Client: What chemical problem does this site on a bacterial nucleotide binding methyltransferase pose for a nanobody?

The target is: MHHFLKANGTFIFSIEHPVFTAEGSQDFIYDEDGNIISFPVDHYFDSGKRTVHFLGQDMTKYHRTITQYFESLRQNGFRVDQLKEPTPGEEMQDIPGMRDEFRRPMMLIFSATNIK

The starting nanobody is: QVQLQESGGGLVQAGGSLRLSCAASGNISTTAPYGWYRQAPGKEREFVASITYFDRTNYADSVKGRFTISRDNAKNTVYLQMNSLKPEDTAVYYCAVERLVLGGPITPKIYWGQGTQVTVSS

Computed backbone of the complex, before any changes:
Amino acid sequence: MHHFLKANGTFIFSIEHPVFTAEGSQDFIYDEDGNIISFPVDHYFDSGKRTVHFLGQDMTKYHRTITQYFESLRQNGFRVDQLKEPTPGEEMQDIPGMRDEFRRPMMLIFSATNIK
Amino acid sequence: QVQLQESGGGLVQAGGSLRLSCAASGNISTTAPYGWYRQAPGKEREFVASITYFDRTNYADSVKGRFTISRDNAKNTVYLQMNSLKPEDTAVYYCAVERLVLGGPITPKIYWGQGTQVTVSS
Repeated sequence: MHHFLKANGTFIFSIEHPVFTAEGSQDFIYDEDGNIISFPVDHYFDSGKRTVHFLGQDMTKYHRTITQYFESLRQNGFRVDQLKEPTPGEEMQDIPGMRDEFRRPMMLIFSATNIK
Repeated sequence: QVQLQESGGGLVQAGGSLRLSCAASGNISTTAPYGWYRQAPGKEREFVASITYFDRTNYADSVKGRFTISRDNAKNTVYLQMNSLKPEDTAVYYCAVERLVLGGPITPKIYWGQGTQVTVSS
């Protein structure tokens, strides 16, 4: 019974951002001169398995929409309080490649409260 | 222009250790997958280790538990720590990175370093 007060505690967790996972390659598209053209987002509403091929190796990844994550939390008795899409701080932006993190999100952070 | 430069190779006694470095230049994402490959004389180039976004790693069975791949994004450098070296580890070691390039179609391209020789003597 005294553990039910902990059931109203804040629960914070992170996932790979659905923008980042949607297309499957999880890579920028570059021109022949090495400049970033864009980050591809495709097949966003086709949730499920992605196979990532790189350097001759295959990895299995999974994609879900923001709605699927949000509704899963709500249906399991959580109230979503905040979403955060973190970006590098200004002190980190001199690191090679770090400014490119502003061109697409990689991580989505949920803050939720168990209201059951 | 992506350029990769390996260093840290050399001659070492069996049971010894070496640390290889792969310094990268050019516009490379902090999440770009890197890999180490090796090629012994008369053999095909074979996969050794890879590191991807969030520092997820993969290893060939022949090196698991002995080799560790790591990344330092601040230095734009990937490392291969090689412990308990065996004569069978003798090879030229290559660093590689893969990118999607629009040249007409969008295609994956692999950029290789020049290689660094590792020789393990009995």

Consultant: The site mixes greasy side chains with charged ones, largely on loops, so a binder must cover nonpolar surface without stranding polar groups away from water. All structures and binding outcomes here are computed, and none has been measured. Numbering runs sequentially along each chain, following no antibody scheme.

Client: The first trial makes T30K and I110V. Binder T30, in CDR1, touches target G97 and M98 and hydrogen-bonds to E101; binder I110, in CDR3, touches target L55. Does binding survive intact?

Consultant: Yes, it is predicted to hold, and the start remains the running best. V110 still meets target L55, while K30 only grazes target M98 and E101, suggesting that the threonine's hydrogen bond is dispensable.

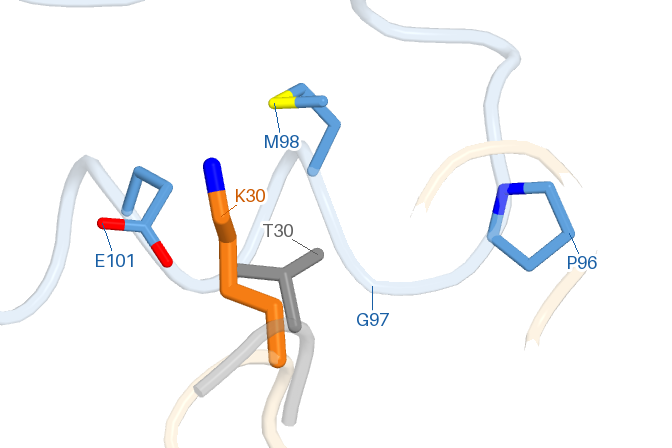
T30K appears with target P96, G97, M98 and E101, with the old side chain gray, the new orange and target residues blue. These views use one predicted model apiece and draw its polar contacts as dashes; the text goes by what most predictions agree on, which may be fewer bonds.

Client: Binder P33 rests on target F54; binder R56, in CDR2, forms a salt bridge with target E16 near the like-charged K61. Would P33L with R56Y hurt?

Consultant: Yes, the pair is predicted to hurt. L33 keeps its partner, but Y56 finds no lasting one. Losing the salt bridge may matter, as may losing proline's rigidity.

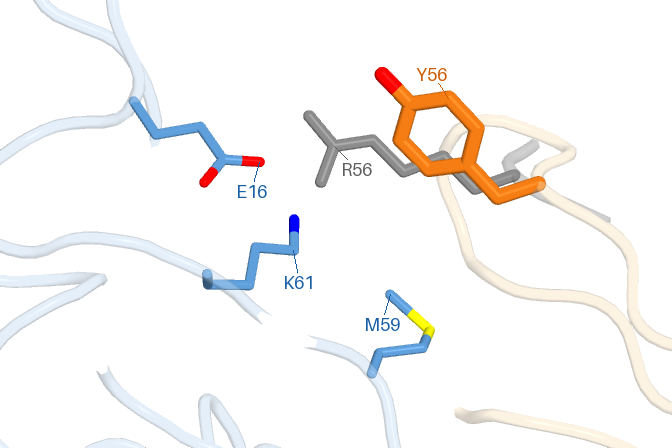
R56Y appears with target E16, M59 and K61.

Client: Binder N27 brushes target Y30, G34 and N35. Binder L100 lies against target D27, and its backbone hydrogen-bonds to target D27 and Y30. Is the binder improved by N27T with L100Y?

Consultant: It appears not; predicted binding worsens greatly. No reliable pose emerges, so contacts cannot explain the loss.

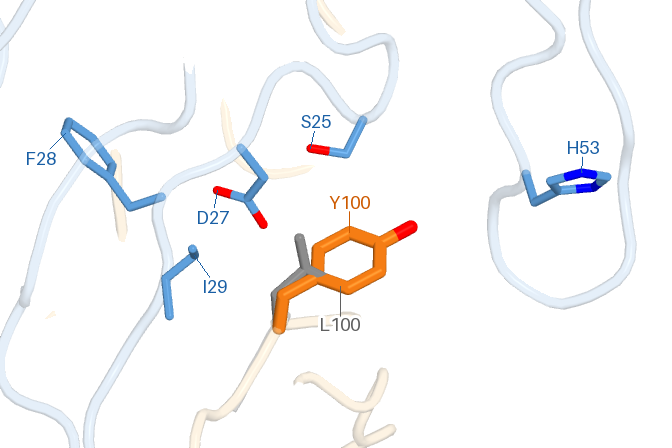
L100Y appears with target S25, D27, F28, I29 and H53.

Client: Binder T52, in CDR2, touches target F54. Binder L102, in CDR3, touches target I37 and pairs backbones with Y30. After T52F and L102R, how well does it bind?

Consultant: Probably better than before, making this the running best. F52 spans target V52, F54 and M59, while R102 keeps leucine's contacts. The ring plausibly covers that hydrophobic patch more fully, though this trial cannot divide the credit.

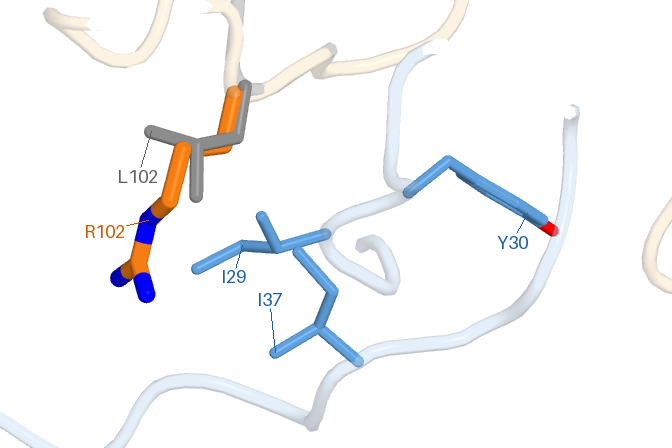
L102R appears with target I29, Y30 and I37.

Client: Binder N27 now hydrogen-bonds to the backbone of target G34. Does binding survive N27S?

Consultant: Yes, and it is predicted to improve, so S27 is carried forward. Serine only skims target G34, G97 and D100, and CDR1 loses other contacts. However, binder Y53 gains target M106 and a bond to Q26's backbone, and binder A96 reaches target L55. The smaller residue may let the binder settle differently.

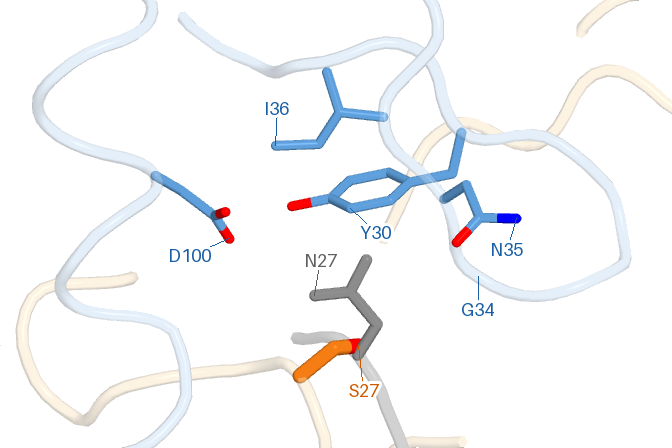
N27S appears with target Y30, G34, N35, I36 and D100.

Client: Binder E98, in CDR3, lies against target F54 and L55 and hydrogen-bonds to the latter's backbone. Would E98D hurt?

Consultant: Yes, it's predicted to hurt. D98 keeps target F54 but loses L55 and sits near target D27. The shorter chain probably cannot reach its hydrogen-bond partner and leaves two negative charges close together.

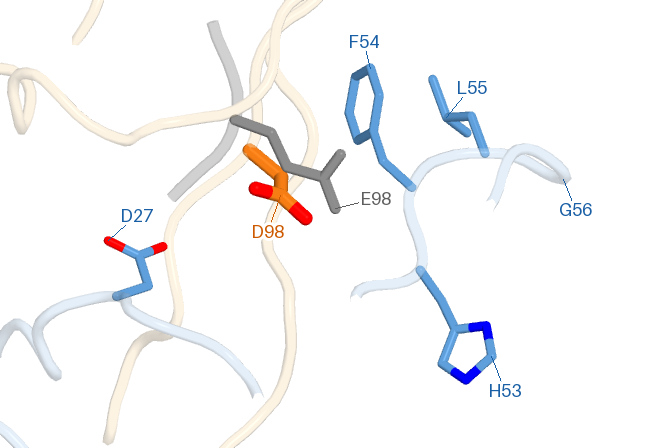
E98D appears with target D27, H53, F54, L55 and G56.

Client: Binder G26, in CDR1, hardly reaches target P96. Is the binder improved by G26L?

Consultant: It appears not; predicted binding barely changes, so glycine stays. Leucine does settle against target P96, but that contact may be too peripheral to matter.

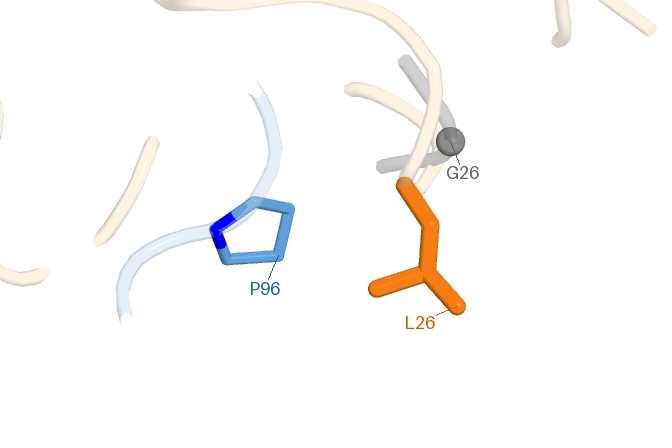
G26L appears with target P96.

Client: Binder P33 touches target F54; binder Y53 contacts target F20, Q26 and M106 and bonds to Q26's backbone. After P33V and Y53E, how well does it bind?

Consultant: Probably less well than before. V33 retains target F54. E53 gains a salt bridge with target K61 but approaches the negative E16 and loses M106 and the backbone bond. Contacts with target L55 also thin out. A new ion pair may not repay those costs, though valine could contribute.

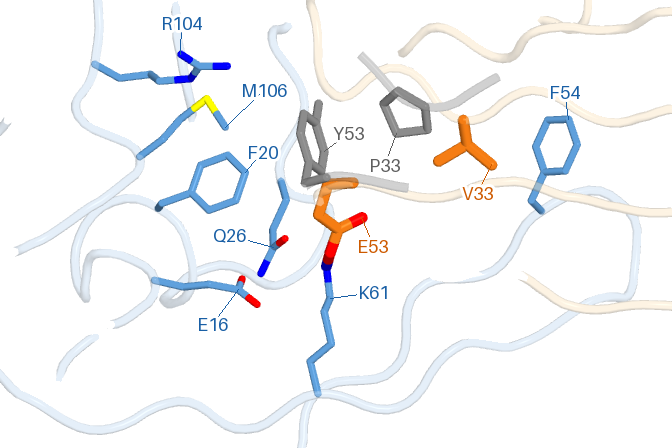
Y53E and P33V appear with target E16, F20, Q26, F54, K61, R104 and M106.

Client: Binder F54, in CDR2, nestles against target E16, F20, M106 and M107, and binder L100 holds target D27 and Y30. Does binding survive F54L with L100Q intact?

Consultant: No, it is expected to weaken. L54 merely grazes target E16, and Q100 keeps the backbone bond to target Y30 but loses D27. Either loss of packing could be responsible.

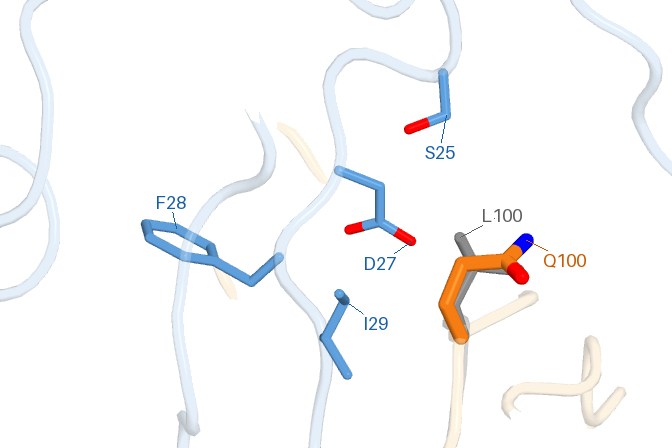
L100Q appears with target S25, D27, F28 and I29.

Client: Binder I106, in CDR3, leans on target I29. Would I106K hurt how the binder sticks?

Consultant: Yes, it's predicted to hurt badly. Lysine makes no stable contact. Its charged tip probably prefers water, removing a hydrophobic contact that steadies the loop.

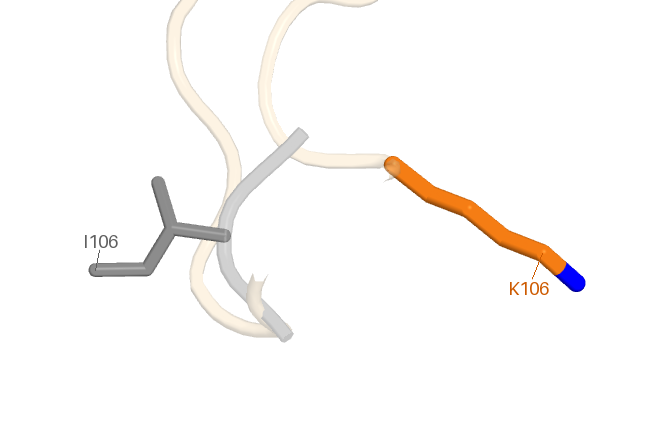
I106K appears with the old binder laid onto the new pose and no target residue close enough to draw.

Client: Is the binder improved by F54R, replacing the ring that meets target E16, F20, M106 and M107?

Consultant: It appears not; modelled binding worsens. Arginine hydrogen-bonds to target H2 and forms no salt bridge with E16. Despite that nearby acid, this largely nonpolar patch seems to prefer a ring.

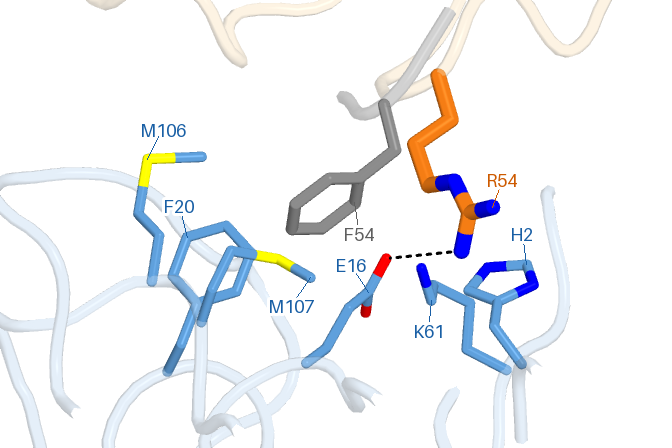
F54R appears with target H2, E16, F20, K61, M106 and M107.

Client: Binder S27 skims target G34, G97 and D100; binder R102 touches target I37 and pairs backbones with Y30. After S27Y and R102Y, how well does it bind?

Consultant: Probably less well. Y27 contacts target Y30, I36, G97 and D100, hydrogen-bonding to the last, and Y102 keeps arginine's partners. These richer contacts do not explain the decline.

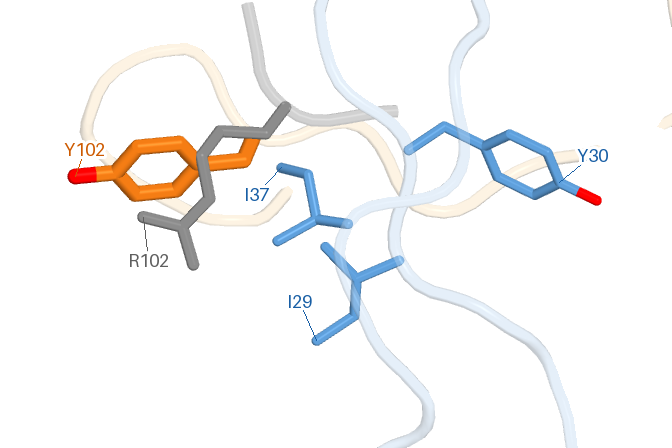
R102Y appears with target I29, Y30 and I37.

Client: Binder R99 lies against target Y30, and binder R102 holds target Y30 and I37. Does binding survive R99E with R102V intact?

Consultant: No, it weakens sharply in the prediction, and the pose changes. E99 has no steady partner, and V102 lands on target I12. Removing two positive charges and adding a negative one may be unfavorable beside the acidic target loop carrying D31, E32 and D33.

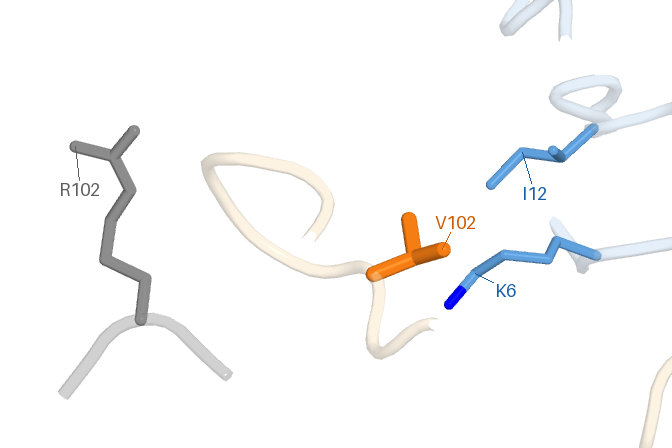
R102V appears with target K6 and I12, with the old binder laid onto the new pose.

Client: Would F54L with L100Y hurt, given binder F54's packing around target F20 and M106 and binder L100's hold on target D27 and Y30?

Consultant: Yes, the predicted loss is large. L54 again only brushes target E16, while Y100 touches target S25 and D27 and keeps the Y30 bond. F54L fares less badly alongside glutamine, so tyrosine's bulk may be a poor fit at binder position 100.

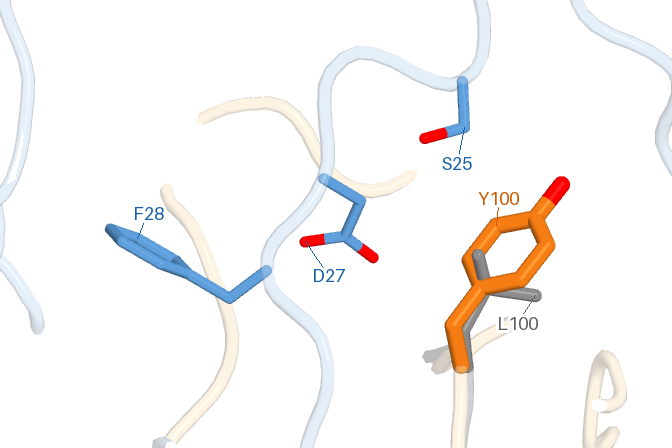
L100Y appears with target S25, D27 and F28.

Client: Is the binder improved by R102I alone, where arginine meets target I37 and the Y30 backbone?

Consultant: It appears not; computed binding worsens greatly. Isoleucine keeps both contacts and adds target I29, while binder F52 loses target V52. That hardly explains so large a drop. Arginine may supply longer-range attraction to the acidic loop, which would fit the trials involving leucine, tyrosine and valine here.

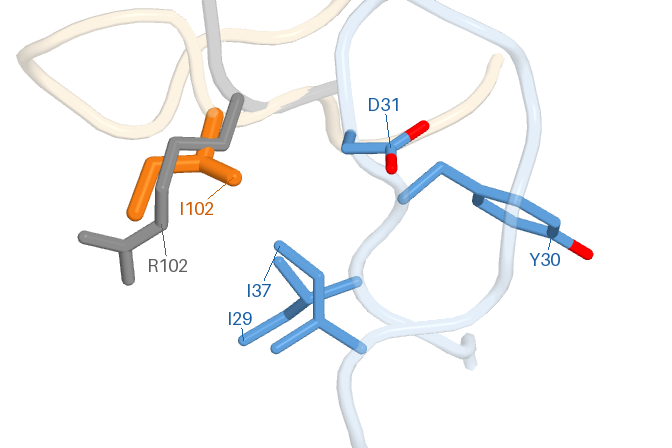
R102I appears with target I29, Y30, D31 and I37.

Client: Binder S29 now touches target G97, and binder I110 touches target L55. After S29D and I110R, how well does it bind?

Consultant: Probably about as well as before, so the running best stands. D29 forms a salt bridge with target R104 but sits near E101, so attraction and repulsion may cancel. R110 still touches target L55, as valine does there, suggesting a tolerant position.

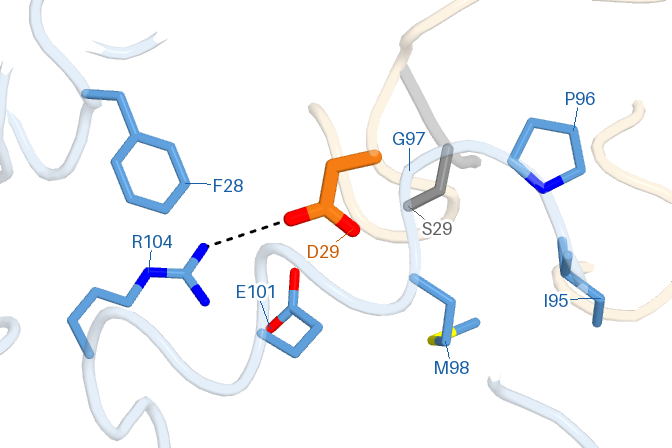
S29D appears with target F28, I95, P96, G97, M98, E101 and R104.

Client: With binder S29 against target G97 and binder R99 against target Y30, does binding survive S29I with R99Q?

Consultant: Yes, and it should improve; both edits join the running best. Binder I29 rests on target F28, and Q99 keeps target Y30. Binder S27 and T30 gain hydrogen bonds to target G34 and E101, respectively. Hydrophobic packing may seat CDR1 better, but neither edit is isolated.

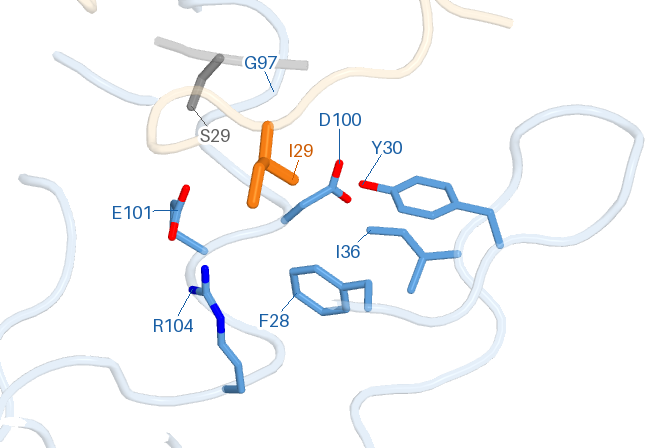
S29I appears with target F28, Y30, I36, G97, D100, E101 and R104.

Client: Binder T30 touches target G97 and M98 and bonds to E101, while binder R56 now just grazes target M1. Would T30N with R56G hurt?

Consultant: Yes, it's predicted to hurt. N30 keeps only target M98, G56 has no lasting contact, and binder F52 and Y53 lose some of theirs. Glycine may loosen CDR2, though the threonine's loss could also count.

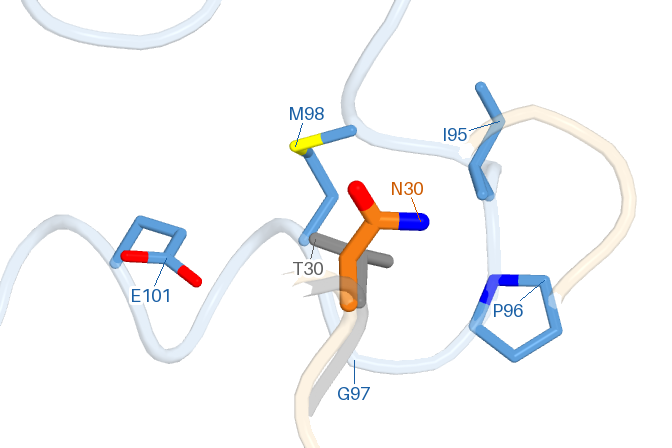
T30N appears with target I95, P96, G97, M98 and E101.

Client: Binder S27 touches target G34 and hydrogen-bonds to its backbone. Is the binder improved by S27N?

Consultant: It appears not; predicted binding is about the same, and serine stays. Asparagine makes the same contacts, so serine's earlier advantage seems to depend on the surrounding sequence.

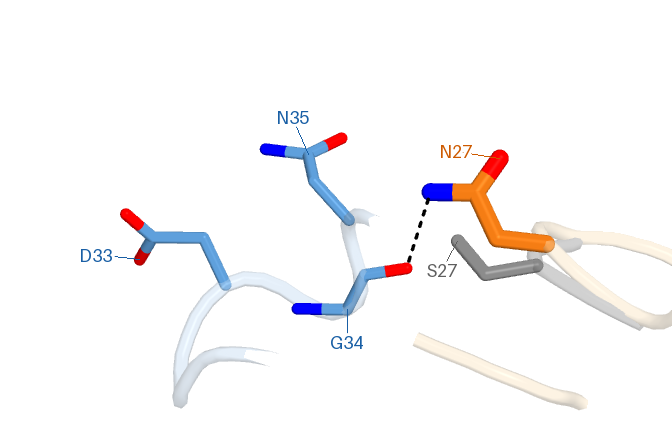
S27N appears with target D33, G34 and N35.

Client: Which design is best overall?

Consultant: The one carrying N27S, S29I, T52F, R99Q and L102R, which is predicted to bind far better than the start, with a confidently modelled interface.

Its sequence is: QVQLQESGGGLVQAGGSLRLSCAASGSIITTAPYGWYRQAPGKEREFVASIFYFDRTNYADSVKGRFTISRDNAKNTVYLQMNSLKPEDTAVYYCAVEQLVRGGPITPKIYWGQGTQVTVSS

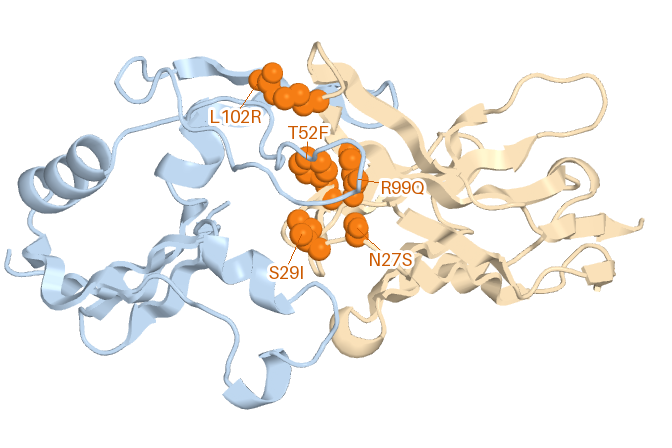
The final complex shows the target in pale blue and the binder in pale orange, with side chains that differ from the start as orange spheres.

Client: What does this target want from a binder?

Consultant: The predictions favor an aromatic CDR2: binder F52 over target V52, F54 and M59, and binder Y53 and F54 around target F20 and M106. In CDR1, they favor a design with hydrophobic binder I29 against target F28 and small polar threonines at 30 and 31 bonding to target E101.

In CDR3, they favor glutamate's reach at 98 for the backbone of target L55, leucine at 100 against target D27, arginine at 102, and hydrophobic I106 against target I29. The backbones of binder 100 and 102 both pair with target Y30, while binder positions 26 and 110 look tolerant.

They argue against shortening binder E98, putting positive charge at 54 or 106, or exchanging R102 for a hydrophobic residue. Paired edits also cast doubt on tyrosine at 100 and glutamate at 53 or 99. An added contact or salt bridge alone is no assurance of better predicted binding.